# A helical minibinder on the tyrosine-rich face of an MG10 domain

The surface this binder covers is a patch of strands and loops, rich in aromatic side chains and punctuated by acidic ones. It belongs to a bacterial alpha-2-macroglobulin MG10 domain-containing protein from Bacteroidota.

Target sequence: MSLKREYYLEKITPSGKKLDPINDGNILKTGDVVIVRLVLECDRNLEYVHLKDMRPASFEPMQTLSGYFYKDGLGYYGETKDASYNFFFDYMPRGKYVLEYSLRVSQKGTFSTGISTLQCMYAPEFNAHAQGMMIKVK

Starting 63-residue minibinder: GRPIVLDVTPEEYQALFEAHFQFSFGLLDVIKDPNTDLSPEEIAELRRIKDEVGAALRAWGDQ

Here is the predicted structure of the unmutated complex.
């Protein structure tokens, strides 16, 4: 299994929404909307998978309700926690998946994003993670 | 046996998906519990039912 996390700055243009990648050189502003993209890949069918995505203290969820979702061949329970968003999959077919959710930048400073972790819940030795990065907000 | 084919509305599908998910994760708790009252045979049957219903829900959702 593998996990990759990407951040994008959402911009509204006359032609629609545009997503600009966020890297070490970018400085965000309060009020910015950030899209978190999680790219998952499994080389086998898996059961009972947990994806935990930590977020920086300066990013607030735009969706606060937990709930059941089915999208693009994946069914999951999504859960918002104080410092993370969580996905619980009862079954994950072999394949590549892209999950996205939105955050709003609420605080100036420099913050760690924390890590993202993907693991089998009853066999946690099978896991993957994405490294954190530092985010600047002015 | 045979694959289950669901003939349901989107609203009925959502309710079945939620119920299946609760059952599936409840079964995980039983599988992990060394003090469960269920026999290995009963757990295997519940797991088979979970797999069949899950497959049917995924097939419907992929339409």
């Amino acid at each position: 299994m593998s996990l990759k996390r990407e951040y994008y700055l959402e911009k509204i243009t006359p032609s629609g929404k545009k997503l600009d990648p966020i890297n070490d050189g970018n400085i965000l502003k309060t009020g910015d909307v950030v899209i978190v993209r999680l790219v998952l890949e499994c080389d086998r069918n898996l059961e009972y998978v947990h994806l935990k995505d930590m977020r920086p203290a300066s990013f607030e969820p735009m969706q606060t309700l937990s709930g059941y979702f089915y999208k693009d061949g994946l069914g999951y329970y999504g859960e918002t926690k104080d410092a993370s968003y969580n996905f619980f999959f009862d079954y994950m077919p072999r394949g590549k998946y892209v999950l996205e959710y939105s955050l709003r930048v609420s605080q100036k400073g420099t913050f760690s994003t924390g890590i993202s972790t993907l693991q089998c819940m009853y066999a946690p030795e099978f896991n993957a993670h994405a490294q954190g990065m530092m985010i600047k907000v002015k | 046996g045979r694959p289950i084919v669901l003939d349901v509305t989107p609203e009925e599908y959502q309710a079945l998906f939620e119920a299946h998910f609760q059952f599936s994760f409840g079964l995980l708790d039983v599988i992990k519990d060394p003090n469960t009252d269920l026999s290995p045979e009963e757990i295997a049957e519940l797991r088979r039912i979970k797999d069949e219903v899950g497959a049917a829900l995924r097939a419907w959702g992929d339409q």

The binder's first helix lays F17, F21, F25 and L28 across the target, from Y68 and Y70 to Y48 and Y122. Its second helix reaches target Y70 and Y91 and forms salt bridges with target E47. All structures and effects on binding described here are computed predictions, not measurements.

## L to Y at position 57 and G to I at position 61

These second-helix substitutions are predicted to destabilize binding. Originally, binder L57 has no consistent partner and G61 only grazes target Y70. The candidate cannot be placed reliably, so contacts do not reveal which enlargement is responsible.

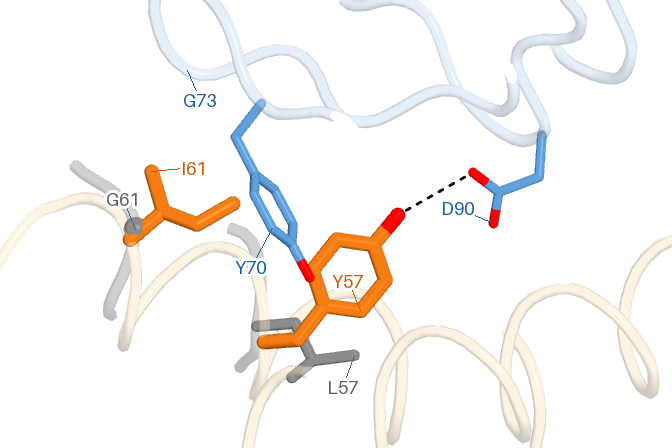
Binder L to Y at position 57 and G to I at position 61, with old side chains gray, new ones orange, and target Y70, G73 and D90 blue. Throughout, dashed lines are the polar contacts of just the one model drawn; the text counts only contacts that most of the models share.

## G to A at position 61

This substitution appears to boost predicted binding and is carried forward. Alanine packs against target Y70, which glycine hardly reaches. Its methyl group probably fills a small gap and steadies the helix, outweighing the loss of binder F21's contact with target F88 and of a backbone hydrogen bond between binder R58 and target Y70.

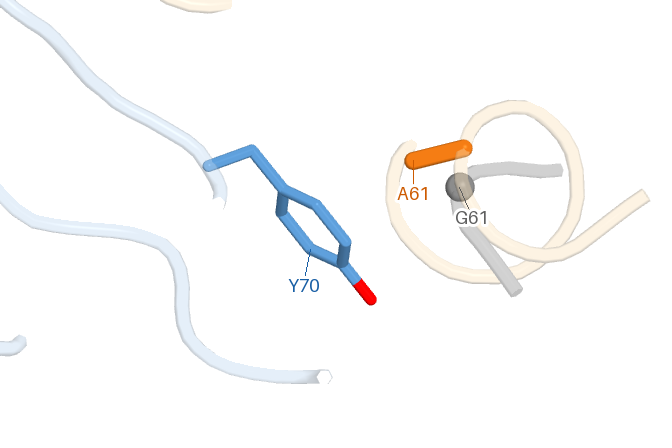
G to A at binder position 61, beside target Y70.

## F to A at position 17

This candidate shows poorer predicted binding. Binder F17 spans target Y68, F69, Y70 and G75, whereas alanine reaches only Y68. Binder H20 also loses its hydrogen bond to target D90, suggesting that the ring helps seat the neighboring helix turn.

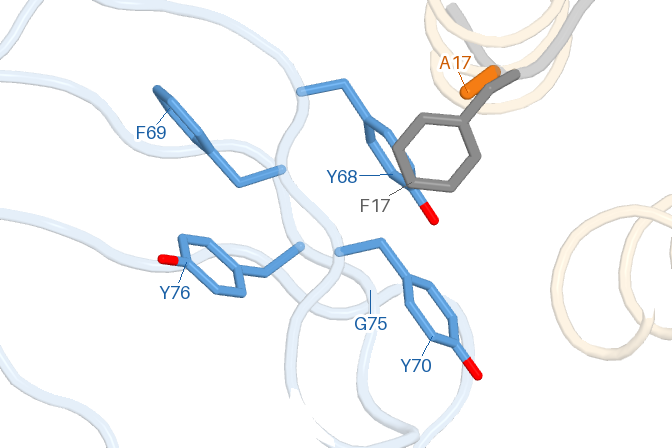
F to A at binder position 17, with target Y68, F69 and Y70.

## F to I at position 25

The prediction is a severely impaired binder. Binder F25 lies against target Y48, F88, F89, D90 and M121, and with isoleucine no dependable complex emerges. A shorter, branched side chain probably cannot cover this broad site.

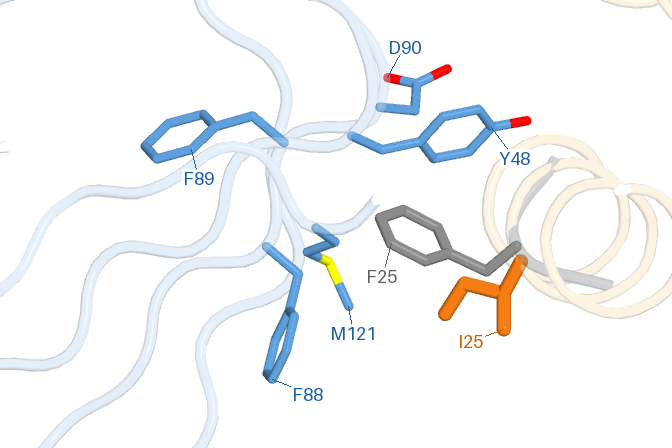
F to I at binder position 25, laid onto the earlier pose beside target Y48, F88 and M121.

## F to H at position 17 and R to W at position 58

Together these are computed to be strongly destabilizing for binding, and the candidate's placement is uncertain. Histidine puts a smaller, polar ring where F17 meets the target's aromatic strands, while tryptophan replaces an arginine resting on target Y91. Either could be costly.

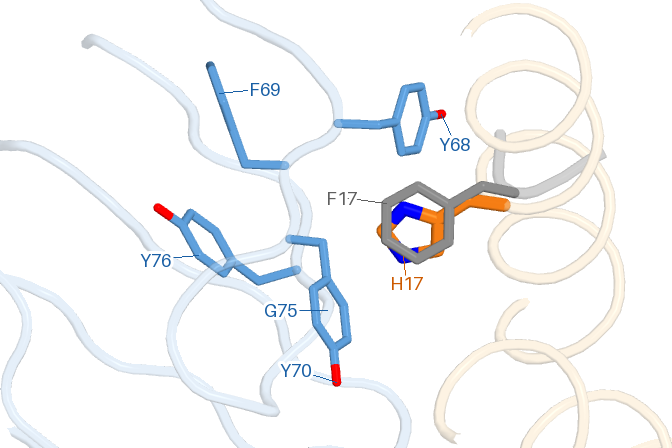
F to H at binder position 17, with target Y68, F69 and Y70.

## R to V at position 58

This substitution appears to compromise predicted binding. Binder R58 leans on target Y91, and the candidate has no trustworthy pose for comparison. Valine may be too short for that contact, and it is also less comfortable in a helix.

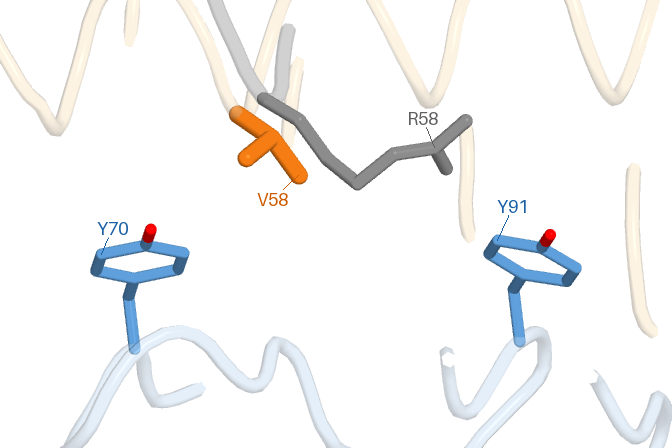
R to V at binder position 58, with target Y70 and Y91.

## F to L at position 17 and E to V at position 18

This candidate shows poorer modelled binding. Valine keeps glutamate's contact with target Y68, but leucine touches only Y68, giving up F69, Y70 and G75. Binder Q22 also loses its hydrogen bond to target Y68. Hydrophobicity alone may be insufficient at position 17, although valine could share the blame.

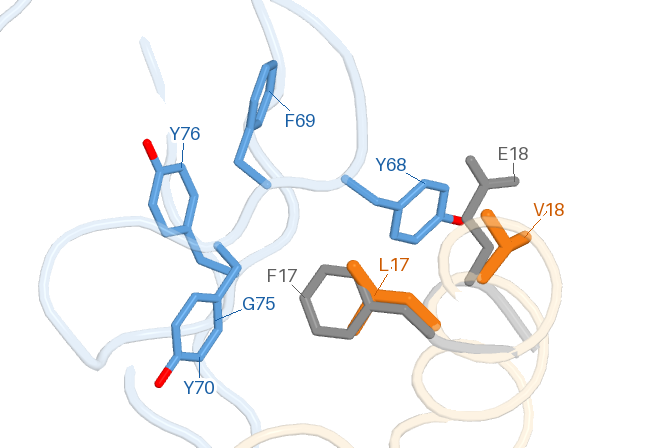
F to L at binder position 17 and E to V at position 18, with target Y68, F69 and Y70.

## F to L at position 21 and F to G at position 25

The computed verdict is a greatly impaired binder, with no reliable placement. The original rings together cover the middle of the target site, including Y68, Y76, D90, F88 and Y48. Shrinking one side chain and deleting the other presumably removes much of that buried surface.

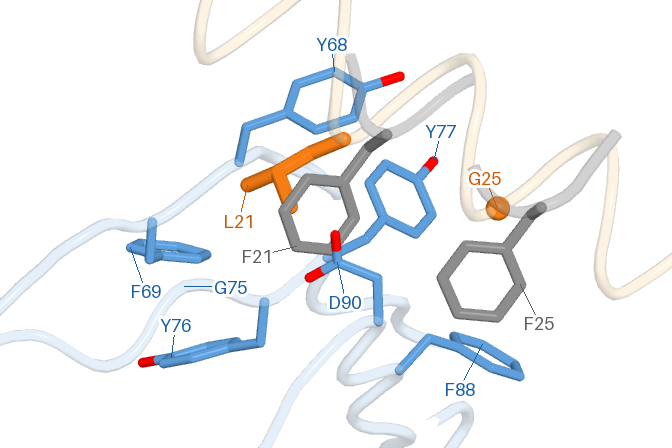
F to L at binder position 21 and F to G at position 25, with target Y68, Y76, F88 and D90.

## L to D at position 28

This substitution is predicted to destabilize binding sharply. Binder L28 nestles among target Y48, M121 and Y122. The candidate's pose is unresolved, but burying a carboxylate there would probably cost favorable interactions with water and return little packing.

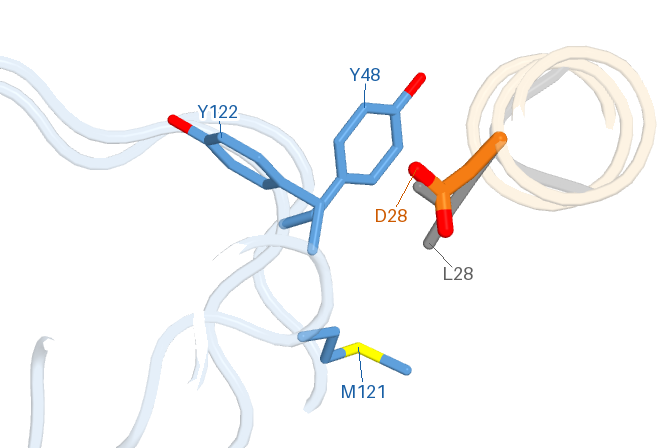
L to D at binder position 28, laid onto the earlier pose beside target Y48, M121 and Y122.

## R to P at position 2 and Y to F at position 13

This pair appears to boost predicted binding, and both join A61 in the best design so far. Binder position 2, in a loop, has no lasting target contact before or after. Binder F13 packs against target Y70, which the tyrosine only brushes, so removing the hydroxyl may allow a closer fit, though neither substitution is tested alone. Among other shifts, binder F21 regains target F88, while binder D62 loses its hydrogen bond to target Y70.

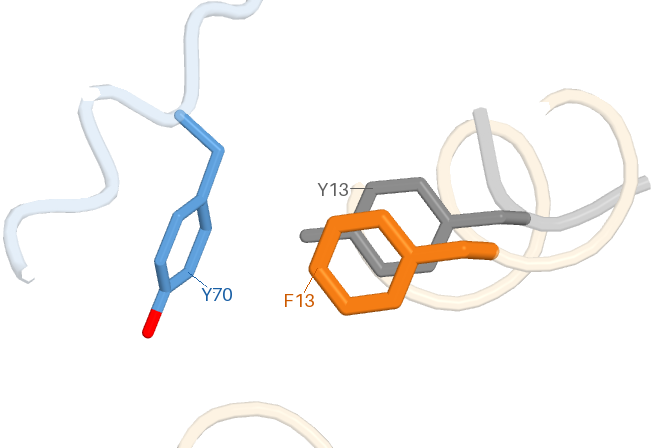
Y to F at binder position 13, beside target Y70.

## S to P at position 24 and L to V at position 28

This candidate shows much poorer predicted binding and no dependable pose. Binder S24 hydrogen-bonds to target Y48, and binder L28 touches target Y48 and Y122. Proline removes the hydroxyl and may kink the helix, while valine shortens the reach toward the tyrosines.

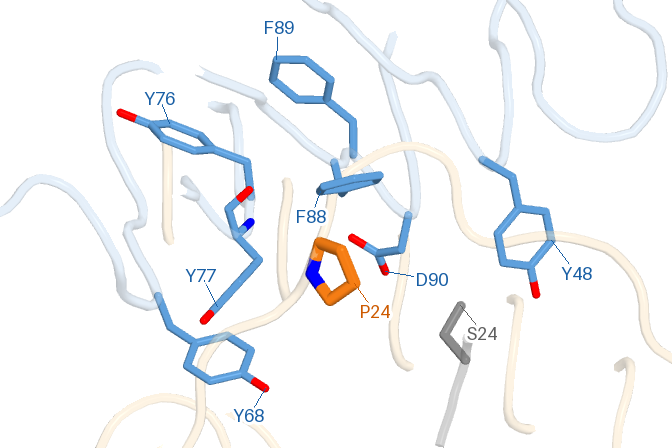
S to P at binder position 24, laid onto the earlier pose beside target Y48 and D90.

## F to I at position 17 and G to D at position 26

The prediction is a badly impaired binder. Isoleucine retains target Y70 but loses Y68, G75 and Y76, and binder F13 loses target Y70. Position 26 has no stable target contact with either residue. New contacts from the second helix apparently cannot compensate.

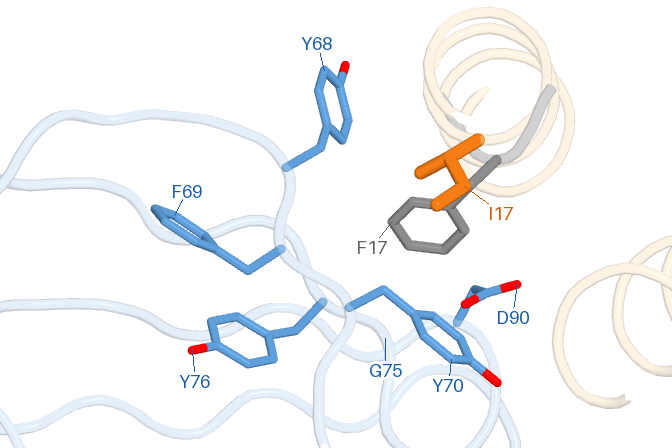
F to I at binder position 17, with target Y68, Y70, G75 and Y76.

## L to I at position 28 and R to K at position 58

These substitutions are computed to be about neutral for binding, and the pair is not adopted. Isoleucine preserves leucine's contacts with target Y48 and Y122. Lysine leaves target Y91 and only skims Y70, G73 and P93. Binder K32 gains target Y122 while binder F25 loses target F88, so gains and losses may cancel.

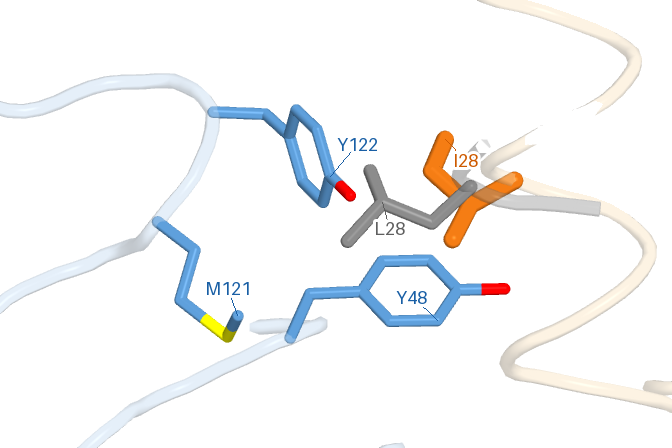
L to I at binder position 28, with target Y48, M121 and Y122.

## R to V at position 58, alongside P2 and F13

In this background the substitution appears to compromise predicted binding severely. Valine gives up arginine's contact with target Y91 and scarcely reaches Y70, which also loses its packing with binder F13. The setback in both backgrounds suggests that a long, helix-friendly side chain suits this position.

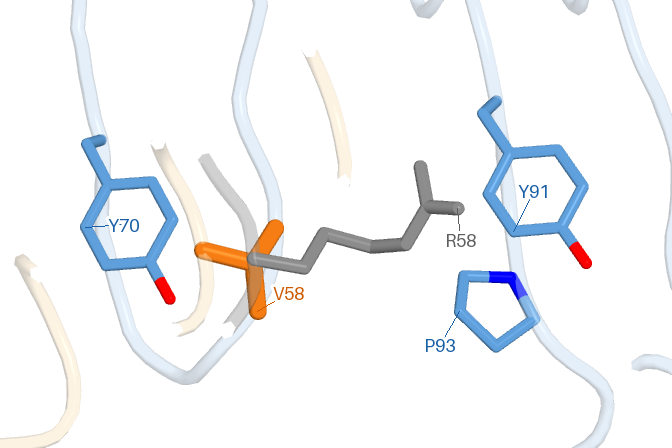
R to V at binder position 58, with target Y70, Y91 and P93.

## F to K at position 17 and F to I at position 25

This candidate shows far poorer computed binding, and its position on the target is uncertain. It removes the rings facing target Y68 and Y70 on one side and Y48 and F88 on the other. Isoleucine at 25 is already damaging alone in an earlier background, so lysine's share is unknown.

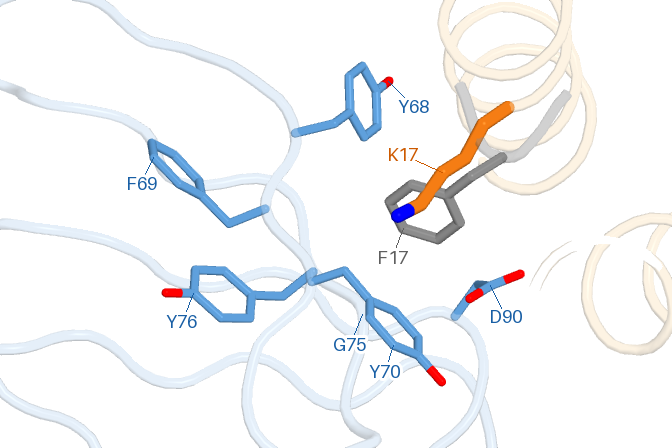
F to K at binder position 17, with target Y68, Y70, G75 and Y76.

## F to Y at position 21 and Q to F at position 22

The modelled result is a greatly impaired binder. Binder Y21 keeps most of phenylalanine's contacts but trades packing on target F88 for a hydrogen bond to its backbone. Binder F22 replaces a hydrogen bond to target Y68 with packing. Burying the new hydroxyl may be costly, but these modest changes do not explain so large a decline.

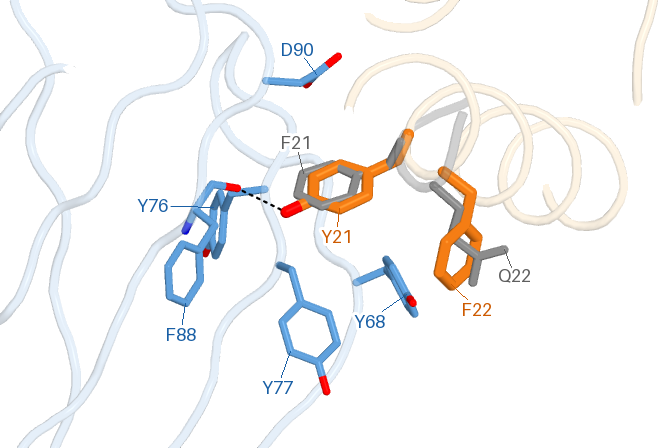
F to Y at binder position 21 and Q to F at position 22, with target Y68, Y76 and F88.

## F to M at position 21 and L to I at position 28

These substitutions are predicted to stabilize binding, and both are kept. Methionine holds target Y68, Y76 and D90 while releasing Y77 and F88, and isoleucine retains target Y48 and Y122. Binder F17 gains target F69, binder S24 hydrogen-bonds to target D90, and binder K32 reaches target Y122. Flexible methionine may let the helix settle, but the same gains occur in the neutral candidate containing I28, so contacts alone do not explain the improvement.

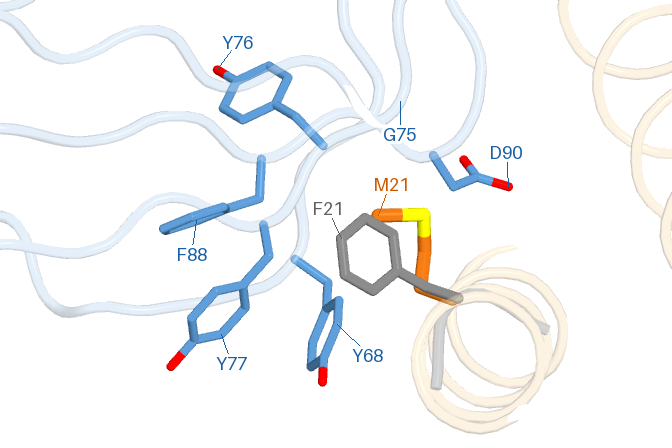
F to M at binder position 21, with target Y68, Y76, F88 and D90.

## The resulting design and the target's preferences

The best design overall carries P2, F13, M21, I28 and A61. It is predicted to bind far better than the starting design, with a confidently modelled interface.

Final sequence: GPPIVLDVTPEEFQALFEAHMQFSFGLIDVIKDPNTDLSPEEIAELRRIKDEVGAALRAWADQ

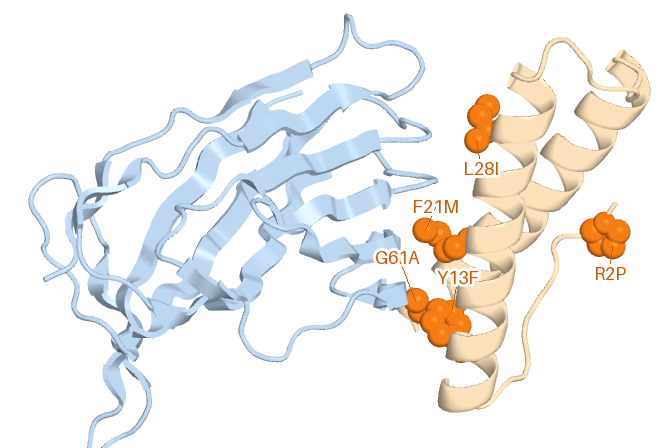
The whole final complex, with the target pale blue, the binder pale orange and side chains that differ from the start as orange spheres.

The predictions favor a hydrophobic stripe along the binder's first helix, anchored by F17 against target Y68 and Y70 and by F25 against target Y48 and F88. Between them, position 21 accommodates phenylalanine or methionine, the latter favored together with I28. Position 28 suits leucine or isoleucine. Binder H20 and S24 add hydrogen bonds at target D90, and binder R47 and K50 pair with target E47, though these polar contributions are not individually tested.

Around target Y70 and Y91, the predictions favor alanine at binder position 61, phenylalanine at 13 (tested only with P2) and a long side chain such as arginine at 58. They disfavor replacing the rings at 17 and 25, aspartate at 28 and valine at 58. Proline at 24 and the pairing of Y21 with F22 also warrant caution, on the evidence of combined substitutions only.